# Substitutions in an antibody Fv against a HigA family antidote protein

The target is an addiction module antidote protein of the HigA family, from Bacteroidota.

Target sequence: MTKRLVLHPGLILKEDVLKSNKLTVASAAKLLGVPRIKLLHIVNEKTALTPDLAIRISKVFGGTAAIWLRMQMEYDLQVALANFEEEGVTLKEFEFS

Starting antibody, heavy and light variable domains: VH: QVQLVQSGAEVKKPGSSVKVSCKASGGTFKYFSISWVRQAPGQGLEWMGWIIVVSGFTNYAQKFQGRVIITADESSNTAYMELNSLKSEDTAVYYCAKAGSNEDNPDSTGLGKPFEIWGQGTMVTVSS VL: DIVLTQTPLSLPVSLGDQASISCRSSQSLVRNGGINSLHWYLQKPGQSPKLLIYKVSNRASGVPDRFSGSGSGTDFTLKISRVEAEDLGVYFCSQINFSFQTTFGAGTKLELK

Here is the predicted structure of the unmutated complex.
Amino acid sequence: MTKRLVLHPGLILKEDVLKSNKLTVASAAKLLGVPRIKLLHIVNEKTALTPDLAIRISKVFGGTAAIWLRMQMEYDLQVALANFEEEGVTLKEFEFS
Amino acid sequence: QVQLVQSGAEVKKPGSSVKVSCKASGGTFKYFSISWVRQAPGQGLEWMGWIIVVSGFTNYAQKFQGRVIITADESSNTAYMELNSLKSEDTAVYYCAKAGSNEDNPDSTGLGKPFEIWGQGTMVTVSS
Amino acid sequence: DIVLTQTPLSLPVSLGDQASISCRSSQSLVRNGGINSLHWYLQKPGQSPKLLIYKVSNRASGVPDRFSGSGSGTDFTLKISRVEAEDLGVYFCSQINFSFQTTFGAGTKLELK
């Protein structure tokens, strides 16, 4: 298998923020002011960690929104690269003069 | 049991680069986060950055941003720290370190946990 | 940036003394978690640092019960009830922020008088 296991920021949020600080998804969603089901989907890696949520995390817990968005961007890029390789598209470099 | 073994001491000239290795044994390396911490002689500890092995994602302390490159090679279970444009004040012992995983998930990276496992350290001396 | 200020920087003791080391954070730390909590390391002469206390008051595996940690908010304390020769070295407090960056205090050297 050539596909790498990719890191969704929802896993880091679940394991290293919520569990590490003994927060449930329900209690964290209340602190963040978001629907419980929305947060549940993110920590289960089903949906993207959005800029809105990244801002809320930084306001409630501290740190920066940027670290979360960098993780999500890297996840999205790795998924897209795997799909691109699977499609087998051949592209030619543009030649500049 | 996880162990971290580092490459040997190095002597470097100002302006050059150094690349220190940190070989892991035990555990599942691709799930690790590996941090690098340095200590100048007689001084305190200074965190430099970390890597999440599986993704190659890195996070650097601002002081080292632009000079440090942390990488990992899953095939050799080895993380690397490269420090560029060396100066005499970069003379230090460089440690790699790993946090513990959550008890109920050995695959957790442990980014929010303190460092439980340390390499033996690598002395890097920068002299003219 | 969170700054950790340790006092004293040097603590001369006789064996059997009680020792107390302070760590003050520039910002309040979270009281019940790993992130933004306070940890302590001991570095014995010629050795790598070792985790001593995590999450303010929890002893790491193999750490004797003469070591205790306490504190909340910005003020934290490590106490050693009766200093033994194996306790000599440099003690560092540390925290991990919600951007997953680690900082250390400057260290407190516990040494014989």
């Amino acid at each position: 298998m050539t596909k790498r296991l990719v890191l969704h920021p929802g896993l880091i949020l679940k394991e290293d923020v919520l569990k590490s600080n003994k927060l449930t998804v329900a209690s964290a969603a209340k602190l963040l002011g978001v629907p419980r089901i929305k947060l549940l989907h993110i920590v289960n890696e089903k949906t993207a960690l959005t800029p809105d949520l990244a801002i809320r995390i930084s306001k409630v817990f501290g740190g920066t929104a940027a670290i979360w968005l960098r993780m999500q961007m890297e996840y999205d890029l790795q998924v897209a690269l795997a799909n691109f390789e699977e499609e087998g598209v051949t592209l030619k470099e543009f030649e500049f003069s | 049991q996880v162990q971290l073994v580092q490459s040997g001491a190095e002597v470097k000239k100002p302006g050059s680069s150094v690349k220190v290795s940190c070989k892991a044994s035990g555990g599942t390396f691709k799930y690790f986060s590996i941090s690098w911490v340095r200590q100048a002689p007689g001084q305190g500890l200074e965190w430099m950055g970390w890597i999440i092995v599986v993704s190659g994602f890195t996070n650097y302390a601002q002081k080292f941003q632009g000079r440090v490159i942390i990488t990992a090679d899953e095939s050799s279970n080895t993380a690397y720290m490269e420090l560029n444009s060396l100066k005499s004040e970069d003379t230090a012992v460089y440690y790699c370190a790993k946090a513990g995983s959550n008890e109920d998930n050995p695959d957790s990276t442990g980014l929010g946990k303190p460092f439980e496992i340390w390499g033996q350290g690598t002395m890097v001396t920068v002299s003219s | 940036d969170i700054v950790l200020t340790q006092t004293p920087l040097s603590l001369p003791v006789s064996l059997g003394d009680q020792a107390s080391i302070s760590c003050r954070s520039s910002q309040s730390l979270v009281r019940n978690g790993g992130i933004n909590s306070l940890h302590w390391y001991l570095q014995k002469p010629g050795q790598s640092p070792k985790l001593l206390i995590y999450k303010v008051s929890n002893r790491a595996s193999g750490v004797p019960d003469r070591f205790s940690g306490s504190g909340s908010g910005t003020d934290f304390t490590l106490k050693i009830s009766r200093v033994e020769a194996e306790d000599l070295g440099v003690y560092f407090c540390s925290q991990i922020n919600f951007s997953f960056q680690t900082t250390f205090g400057a260290g407190t050297k516990l040494e014989l008088k």

Structures and outcomes here are computed, not measured: the effect of each substitution was inferred from how a structure prediction model rated the interface. Numbering is sequential along each chain.

## 1. Light p.Phe98Leu

Light Phe98 sits in CDR-L3, where it packed on target Val17, Phe61 and Gly62. This mutant put leucine there in the starting design.

The modelled interface deteriorated, so Phe98 stayed. Leu98 still reached Phe61 and Gly62 but lost Val17, and heavy Thr109 and Leu111 no longer packed on target Ile12. Leucine is greasy too, but it is smaller and has no aromatic ring, which probably left this patch less well covered.

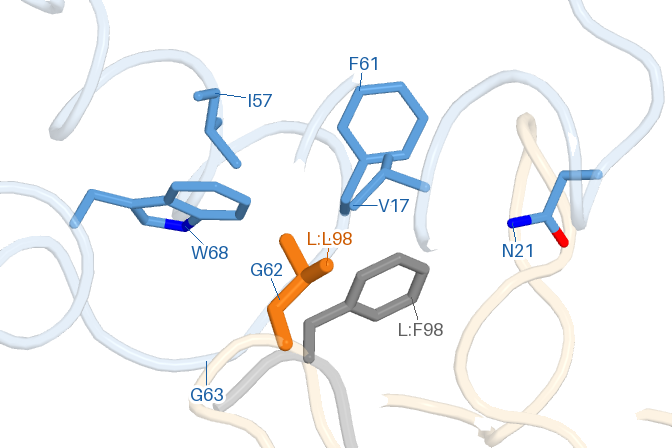
Light p.Phe98Leu, with the old side chain in gray, the new one in orange and target residues, including Val17, Phe61 and Gly62, in blue. In every panel, a dashed line is a polar contact in that particular model; the description keeps to bonds found in a majority of the models.

## 2. Heavy p.Gly112Leu

Heavy Gly112, in CDR-H3, has no side chain and made only slight contact with target Asp16 and Ser20. The substitution gave this position a branched hydrophobic side chain.

The prediction showed a gain, and p.Gly112Leu was carried forward in the best design so far. Leu112 packed on target Asp16 and Val17. Some neighbouring contacts disappeared, including heavy Ser108 on Glu15 and light Ile35 on Val17. The likely benefit is hydrophobic contact with Val17 that glycine could not offer.

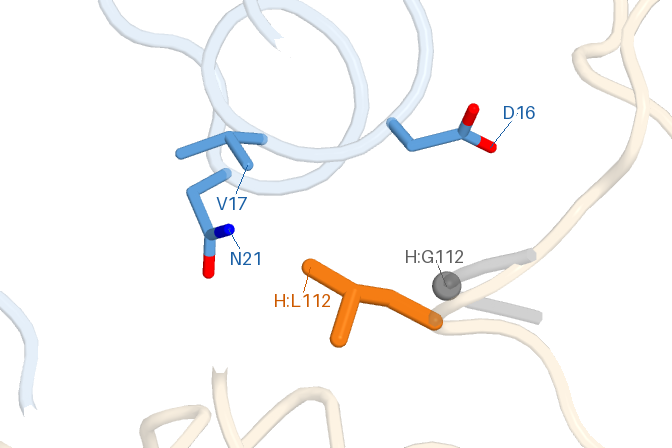
Heavy p.Gly112Leu, shown with target Asp16, Val17 and Asn21.

## 3. Heavy p.Ser108Asn

Heavy Ser108, also in CDR-H3, now only grazed target Glu15. Asparagine is larger and still polar.

This mutant came out level with the best design so far, which was kept. Asn108 made glancing contact with Glu15 and Asp16. Heavy Thr109 regained its packing on Ile12, while heavy Asn102 lost its hydrogen bonds to Glu15. These mixed changes may have offset one another.

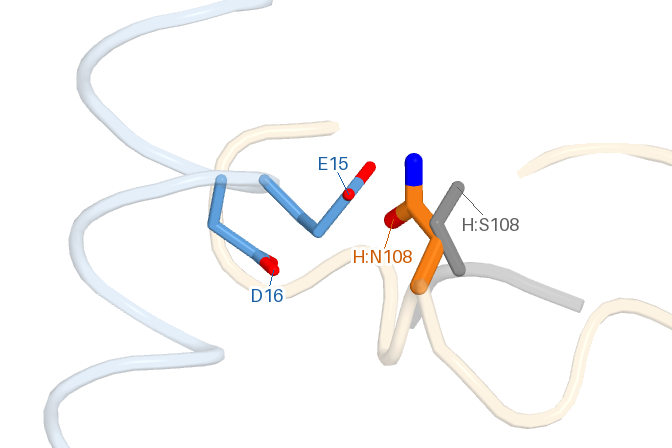
Heavy p.Ser108Asn, shown with target Glu15 and Asp16.

## 4. Heavy p.Asn102Gln

In the best design so far, heavy Asn102 of CDR-H3 hydrogen-bonded to target Glu15, through both its backbone and its side chain. Glutamine keeps the amide but is one carbon longer.

The prediction hardly moved, and Asn102 was retained. Gln102 held no lasting contact with the target, and the salt bridge from heavy Asp104 to Lys19 vanished. In exchange, heavy Asn59 hydrogen-bonded to Arg70 and heavy Ser108 to Asp16. Perhaps those new polar contacts made up for the lost ones.

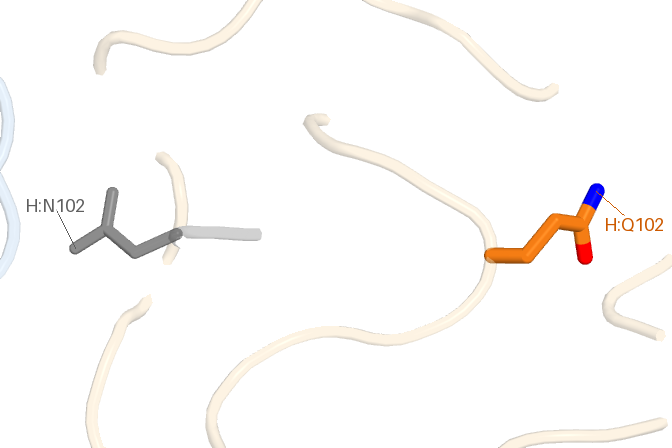
Heavy p.Asn102Gln, with the old binder laid onto the new pose and no target residue close enough to be drawn.

## 5. Heavy p.Phe57Glu

Heavy Phe57 lies in CDR-H2 and packed on Ile67, Arg70, Met71 and Glu74 along a target helix. The substitution replaced its aromatic ring with a negatively charged side chain.

A large predicted loss followed, and Phe57 stayed. Glu57 did form a salt bridge with Arg70, but its packing on Ile67, Met71 and Glu74 was gone. One charge pair probably could not repay the loss of so much hydrophobic contact.

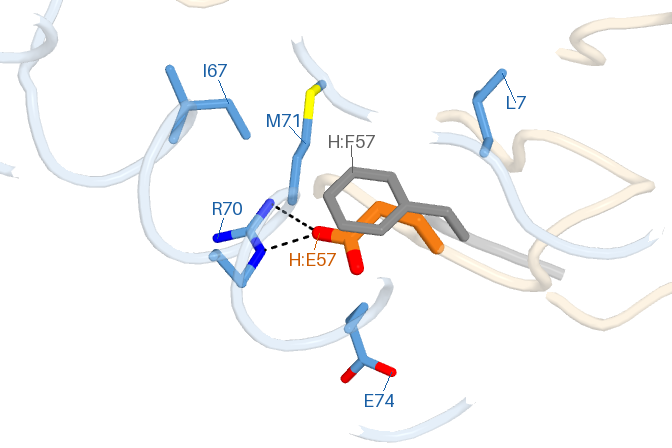
Heavy p.Phe57Glu, shown with target Leu7, Ile67, Arg70, Met71 and Glu74.

## 6. Heavy p.Val54Gln

Heavy Val54, in CDR-H2, packed on target Leu5. Glutamine is longer and polar.

The mutant came out ahead in the prediction, so p.Val54Gln joined p.Gly112Leu in the best design so far. The contacts do not readily explain this. Gln54 merely brushed Arg4 and Leu5, and heavy Asn102 lost its hydrogen bonds to Glu15. Elsewhere, heavy Asn59 gained a hydrogen bond to Arg70, and heavy Asp107 packed on Glu15 despite their matching negative charges.

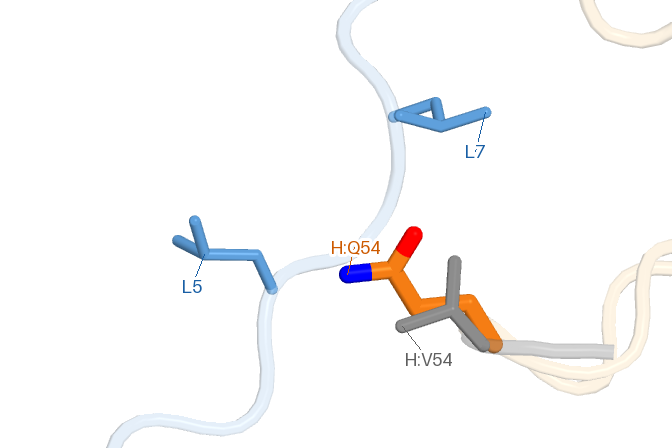
Heavy p.Val54Gln, shown with target Leu5 and Leu7.

## 7. Light p.Asn32Gly

Light Asn32 is in CDR-L1 and packed on target Val60. Glycine removes the side chain altogether.

No real change was predicted, and Asn32 was kept. Gly32 was left with faint contacts to Leu23, Val60 and Phe61, while heavy Asp107 picked up a salt bridge with Arg4. The asparagine side chain probably contributes little here, though the new salt bridge could be masking a small loss.

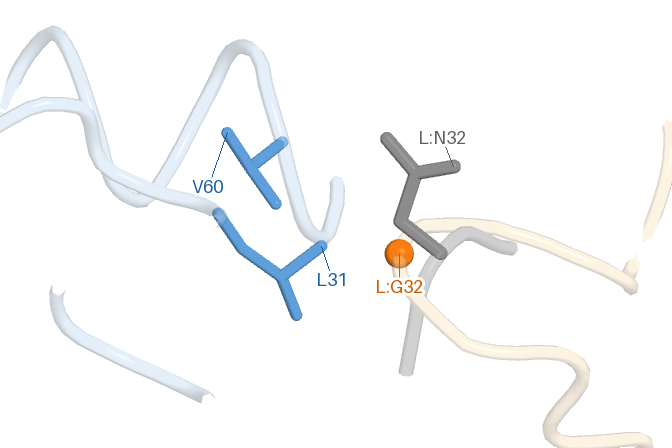
Light p.Asn32Gly, shown with target Leu31 and Val60.

## 8. Heavy p.Asn105Phe

Heavy Asn105, in CDR-H3, hydrogen-bonded through its side chain to both the backbone and the side chain of target Glu15. Phenylalanine is bulky, aromatic and unable to form such bonds with its side chain.

This mutant scored below the best design so far, which remained in place. Phe105 kept no stable contact with the target, and heavy Asp107 and Thr109 lost packing on Glu15 and Asp16. New packing by heavy Leu111 on Ile12 and light Phe100 on Val17 did not compensate. The missing hydrogen bonds to Glu15 are the likeliest reason.

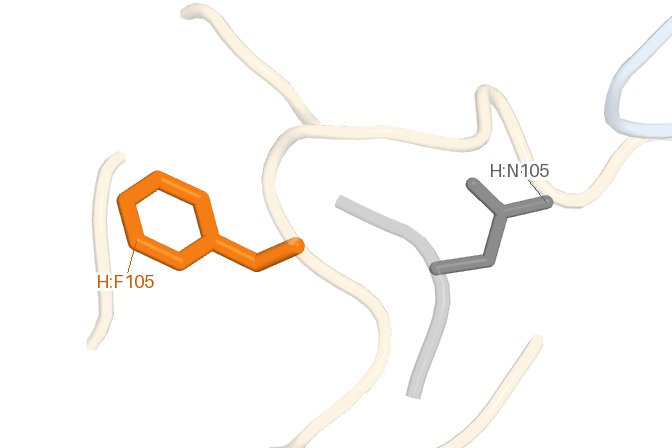
Heavy p.Asn105Phe, with the old binder laid onto the new pose and no target residue close enough to be drawn.

## 9. Heavy p.Asp107Tyr

Heavy Asp107, in CDR-H3, packed on target Glu15, placing two negative charges close together. Tyrosine removes the binder's charge and adds an aromatic ring.

The two designs were predicted to be about equal, so Asp107 remained. Tyr107 still packed on Glu15, and light Phe100 gained packing on Val17. Relieving the like charges might have been expected to help, but any such benefit was too small to show.

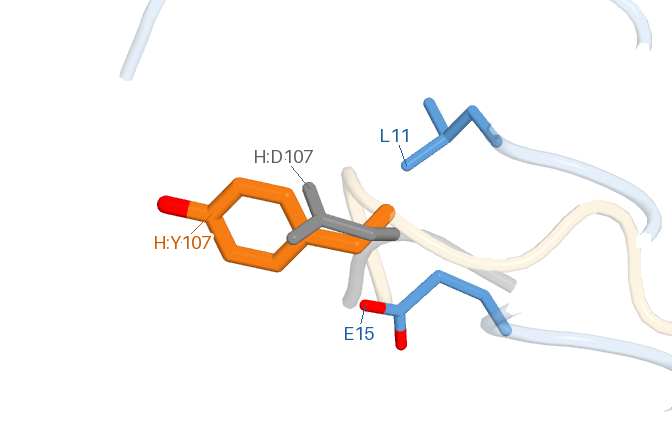
Heavy p.Asp107Tyr, shown with target Leu11 and Glu15.

## 10. Heavy p.Phe57Arg

This mutant returned to heavy Phe57 in CDR-H2, still packed on target Ile67, Arg70, Met71 and Glu74. Arginine is long and positively charged, with both Arg70 and Glu74 nearby.

The substitution was computed to be strongly unfavorable, and Phe57 was kept. The model did not settle on a trustworthy placement for the mutant, so its contacts cannot be read. The likely problem is the one glutamate shared: a charged side chain in place of an aromatic, hydrophobic one.

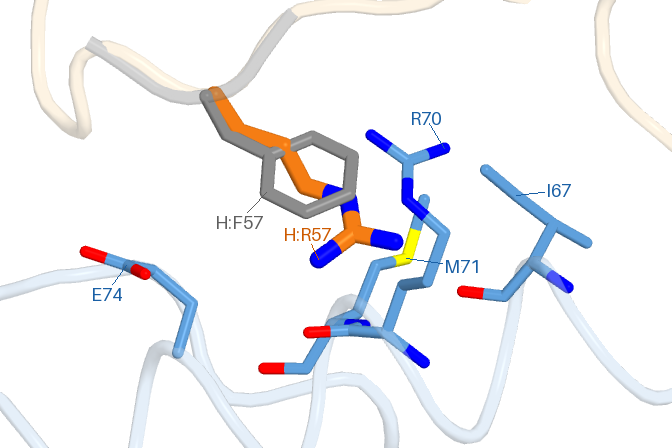
Heavy p.Phe57Arg, laid onto the earlier design's pose, with target Ile67, Arg70, Met71 and Glu74.

## 11. Heavy p.Leu112Gly

Heavy Leu112, in CDR-H3, now packed on target Val17. This substitution restored the original glycine while keeping p.Val54Gln.

The prediction fell far behind the best design so far, and Leu112 stayed. Gly112 only skimmed Asp16 and Ser20. Heavy Asn105 lost a hydrogen bond to Glu15, and the backbone hydrogen bond from heavy Thr109 to Asp16 broke. Losing the leucine's hydrophobic contact probably hurt, and the neighbouring losses may have added to it.

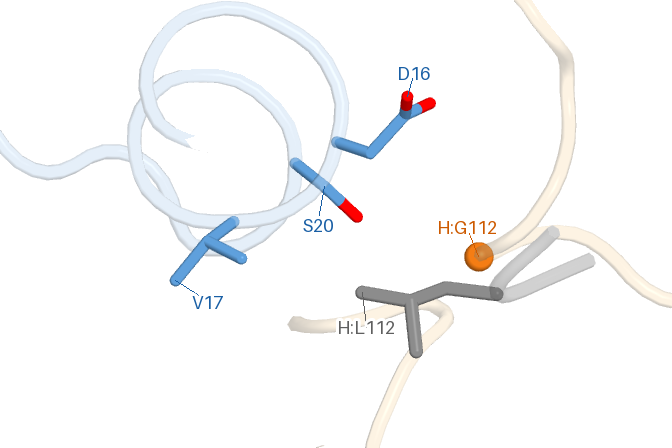
Heavy p.Leu112Gly, shown with target Asp16, Val17 and Ser20.

## 12. Heavy p.Leu112Phe

The same leucine, packed on target Val17, was next exchanged for phenylalanine, which is also hydrophobic but larger and flat.

A predicted loss resulted, and Leu112 was retained. Phe112 packed on both Asp16 and Val17, yet heavy Thr109 lost its packing on Asp16. The ring may simply be too big to fit without disturbing its neighbours.

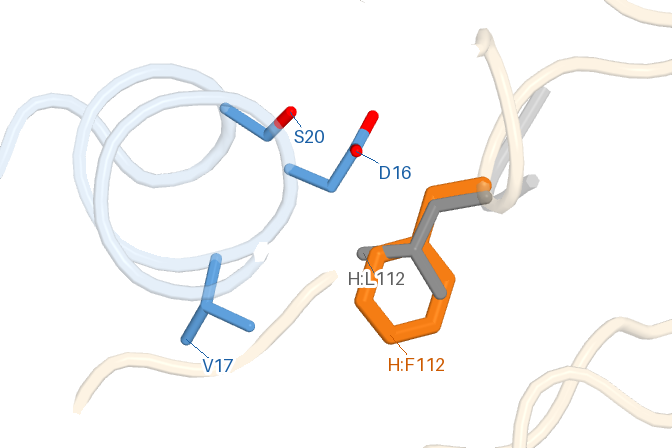
Heavy p.Leu112Phe, shown with target Asp16, Val17 and Ser20.

## 13. Light p.Asn32Met

Light Asn32, in CDR-L1, packed on target Val60. Methionine offers a longer, hydrophobic side chain.

The mutant was predicted to be no better or worse, and Asn32 stayed. Met32 packed on Gly62 instead of Val60. One modest contact seems to have replaced another, in keeping with how little glycine changed here.

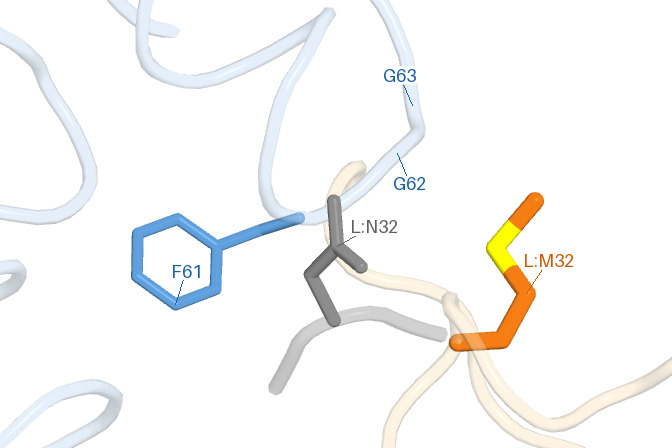
Light p.Asn32Met, with the old binder laid onto the new pose and target Phe61, Gly62 and Gly63 drawn.

## 14. Light p.Phe98Pro

Light Phe98, in CDR-L3, packed on target Val17 and Phe61. Proline is compact, rigid and not aromatic.

The modelled interface scored below the best design so far, so Phe98 was kept. Pro98 packed on Phe61 and Gly62 but not on Val17, the same contact leucine lost. A smaller side chain without a ring probably covers this patch poorly.

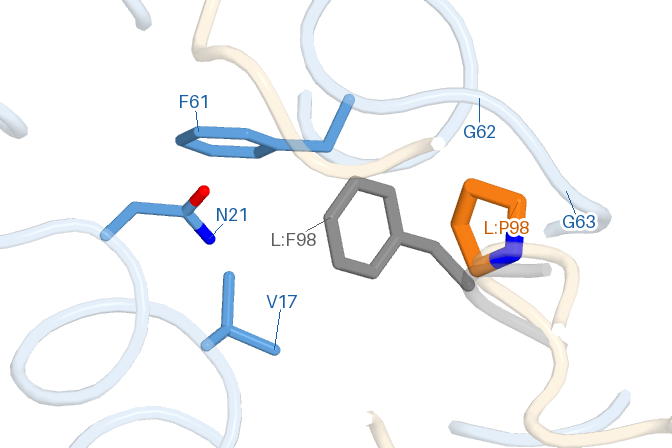
Light p.Phe98Pro, shown with target Val17, Asn21, Phe61, Gly62 and Gly63.

## 15. Heavy p.Asn105Gln

Heavy Asn105, in CDR-H3, held target Glu15 by side-chain hydrogen bonds to its backbone and side chain. Glutamine carries the same amide on a longer arm.

This substitution was computed to be unfavorable, and Asn105 stayed. Gln105 kept no steady contact with the target, and heavy Thr109 lost both its backbone hydrogen bond to Asp16 and its packing there. The extra length probably moves the amide out of place for Glu15.

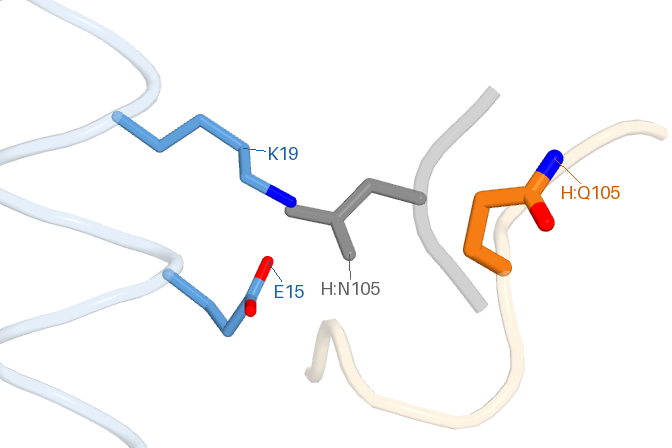
Heavy p.Asn105Gln, shown with target Glu15 and Lys19.

## The final design

The overall best is the mutant from trial 6, carrying heavy p.Gly112Leu/p.Val54Gln. It is predicted to be far better than the starting antibody, with moderate confidence in its interface. Whether it really binds is unknown.

Final sequence: VH: QVQLVQSGAEVKKPGSSVKVSCKASGGTFKYFSISWVRQAPGQGLEWMGWIIVQSGFTNYAQKFQGRVIITADESSNTAYMELNSLKSEDTAVYYCAKAGSNEDNPDSTGLLKPFEIWGQGTMVTVSS VL: DIVLTQTPLSLPVSLGDQASISCRSSQSLVRNGGINSLHWYLQKPGQSPKLLIYKVSNRASGVPDRFSGSGSGTDFTLKISRVEAEDLGVYFCSQINFSFQTTFGAGTKLELK

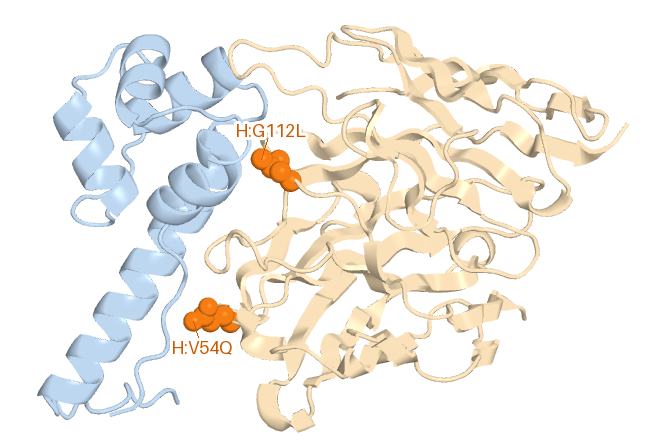
The whole final complex, with the target in pale blue, the binder in pale orange and the side chains that differ from the start as orange spheres.

## What this target wants from a binder

The predictions favor an aromatic, hydrophobic side chain at heavy position 57, against Ile67, Arg70 and Met71. Charge of either sign should be avoided there, even with Arg70 and Glu74 close by.

At heavy 112, they favor a mid-sized hydrophobic residue facing Val17: leucine beat both glycine and phenylalanine. Heavy 105 calls for a short amide that can hydrogen-bond to Glu15, since neither a longer amide nor an aromatic ring kept that contact. Light 98 favors phenylalanine, spanning Val17 and Phe61, over the smaller leucine and proline.

Glutamine is preferred to valine at heavy 54, for reasons the contacts leave open. Light 32 tolerated glycine and methionine, and the single substitutions tried at heavy 102, 107 and 108 changed little, so these positions look less promising for large gains.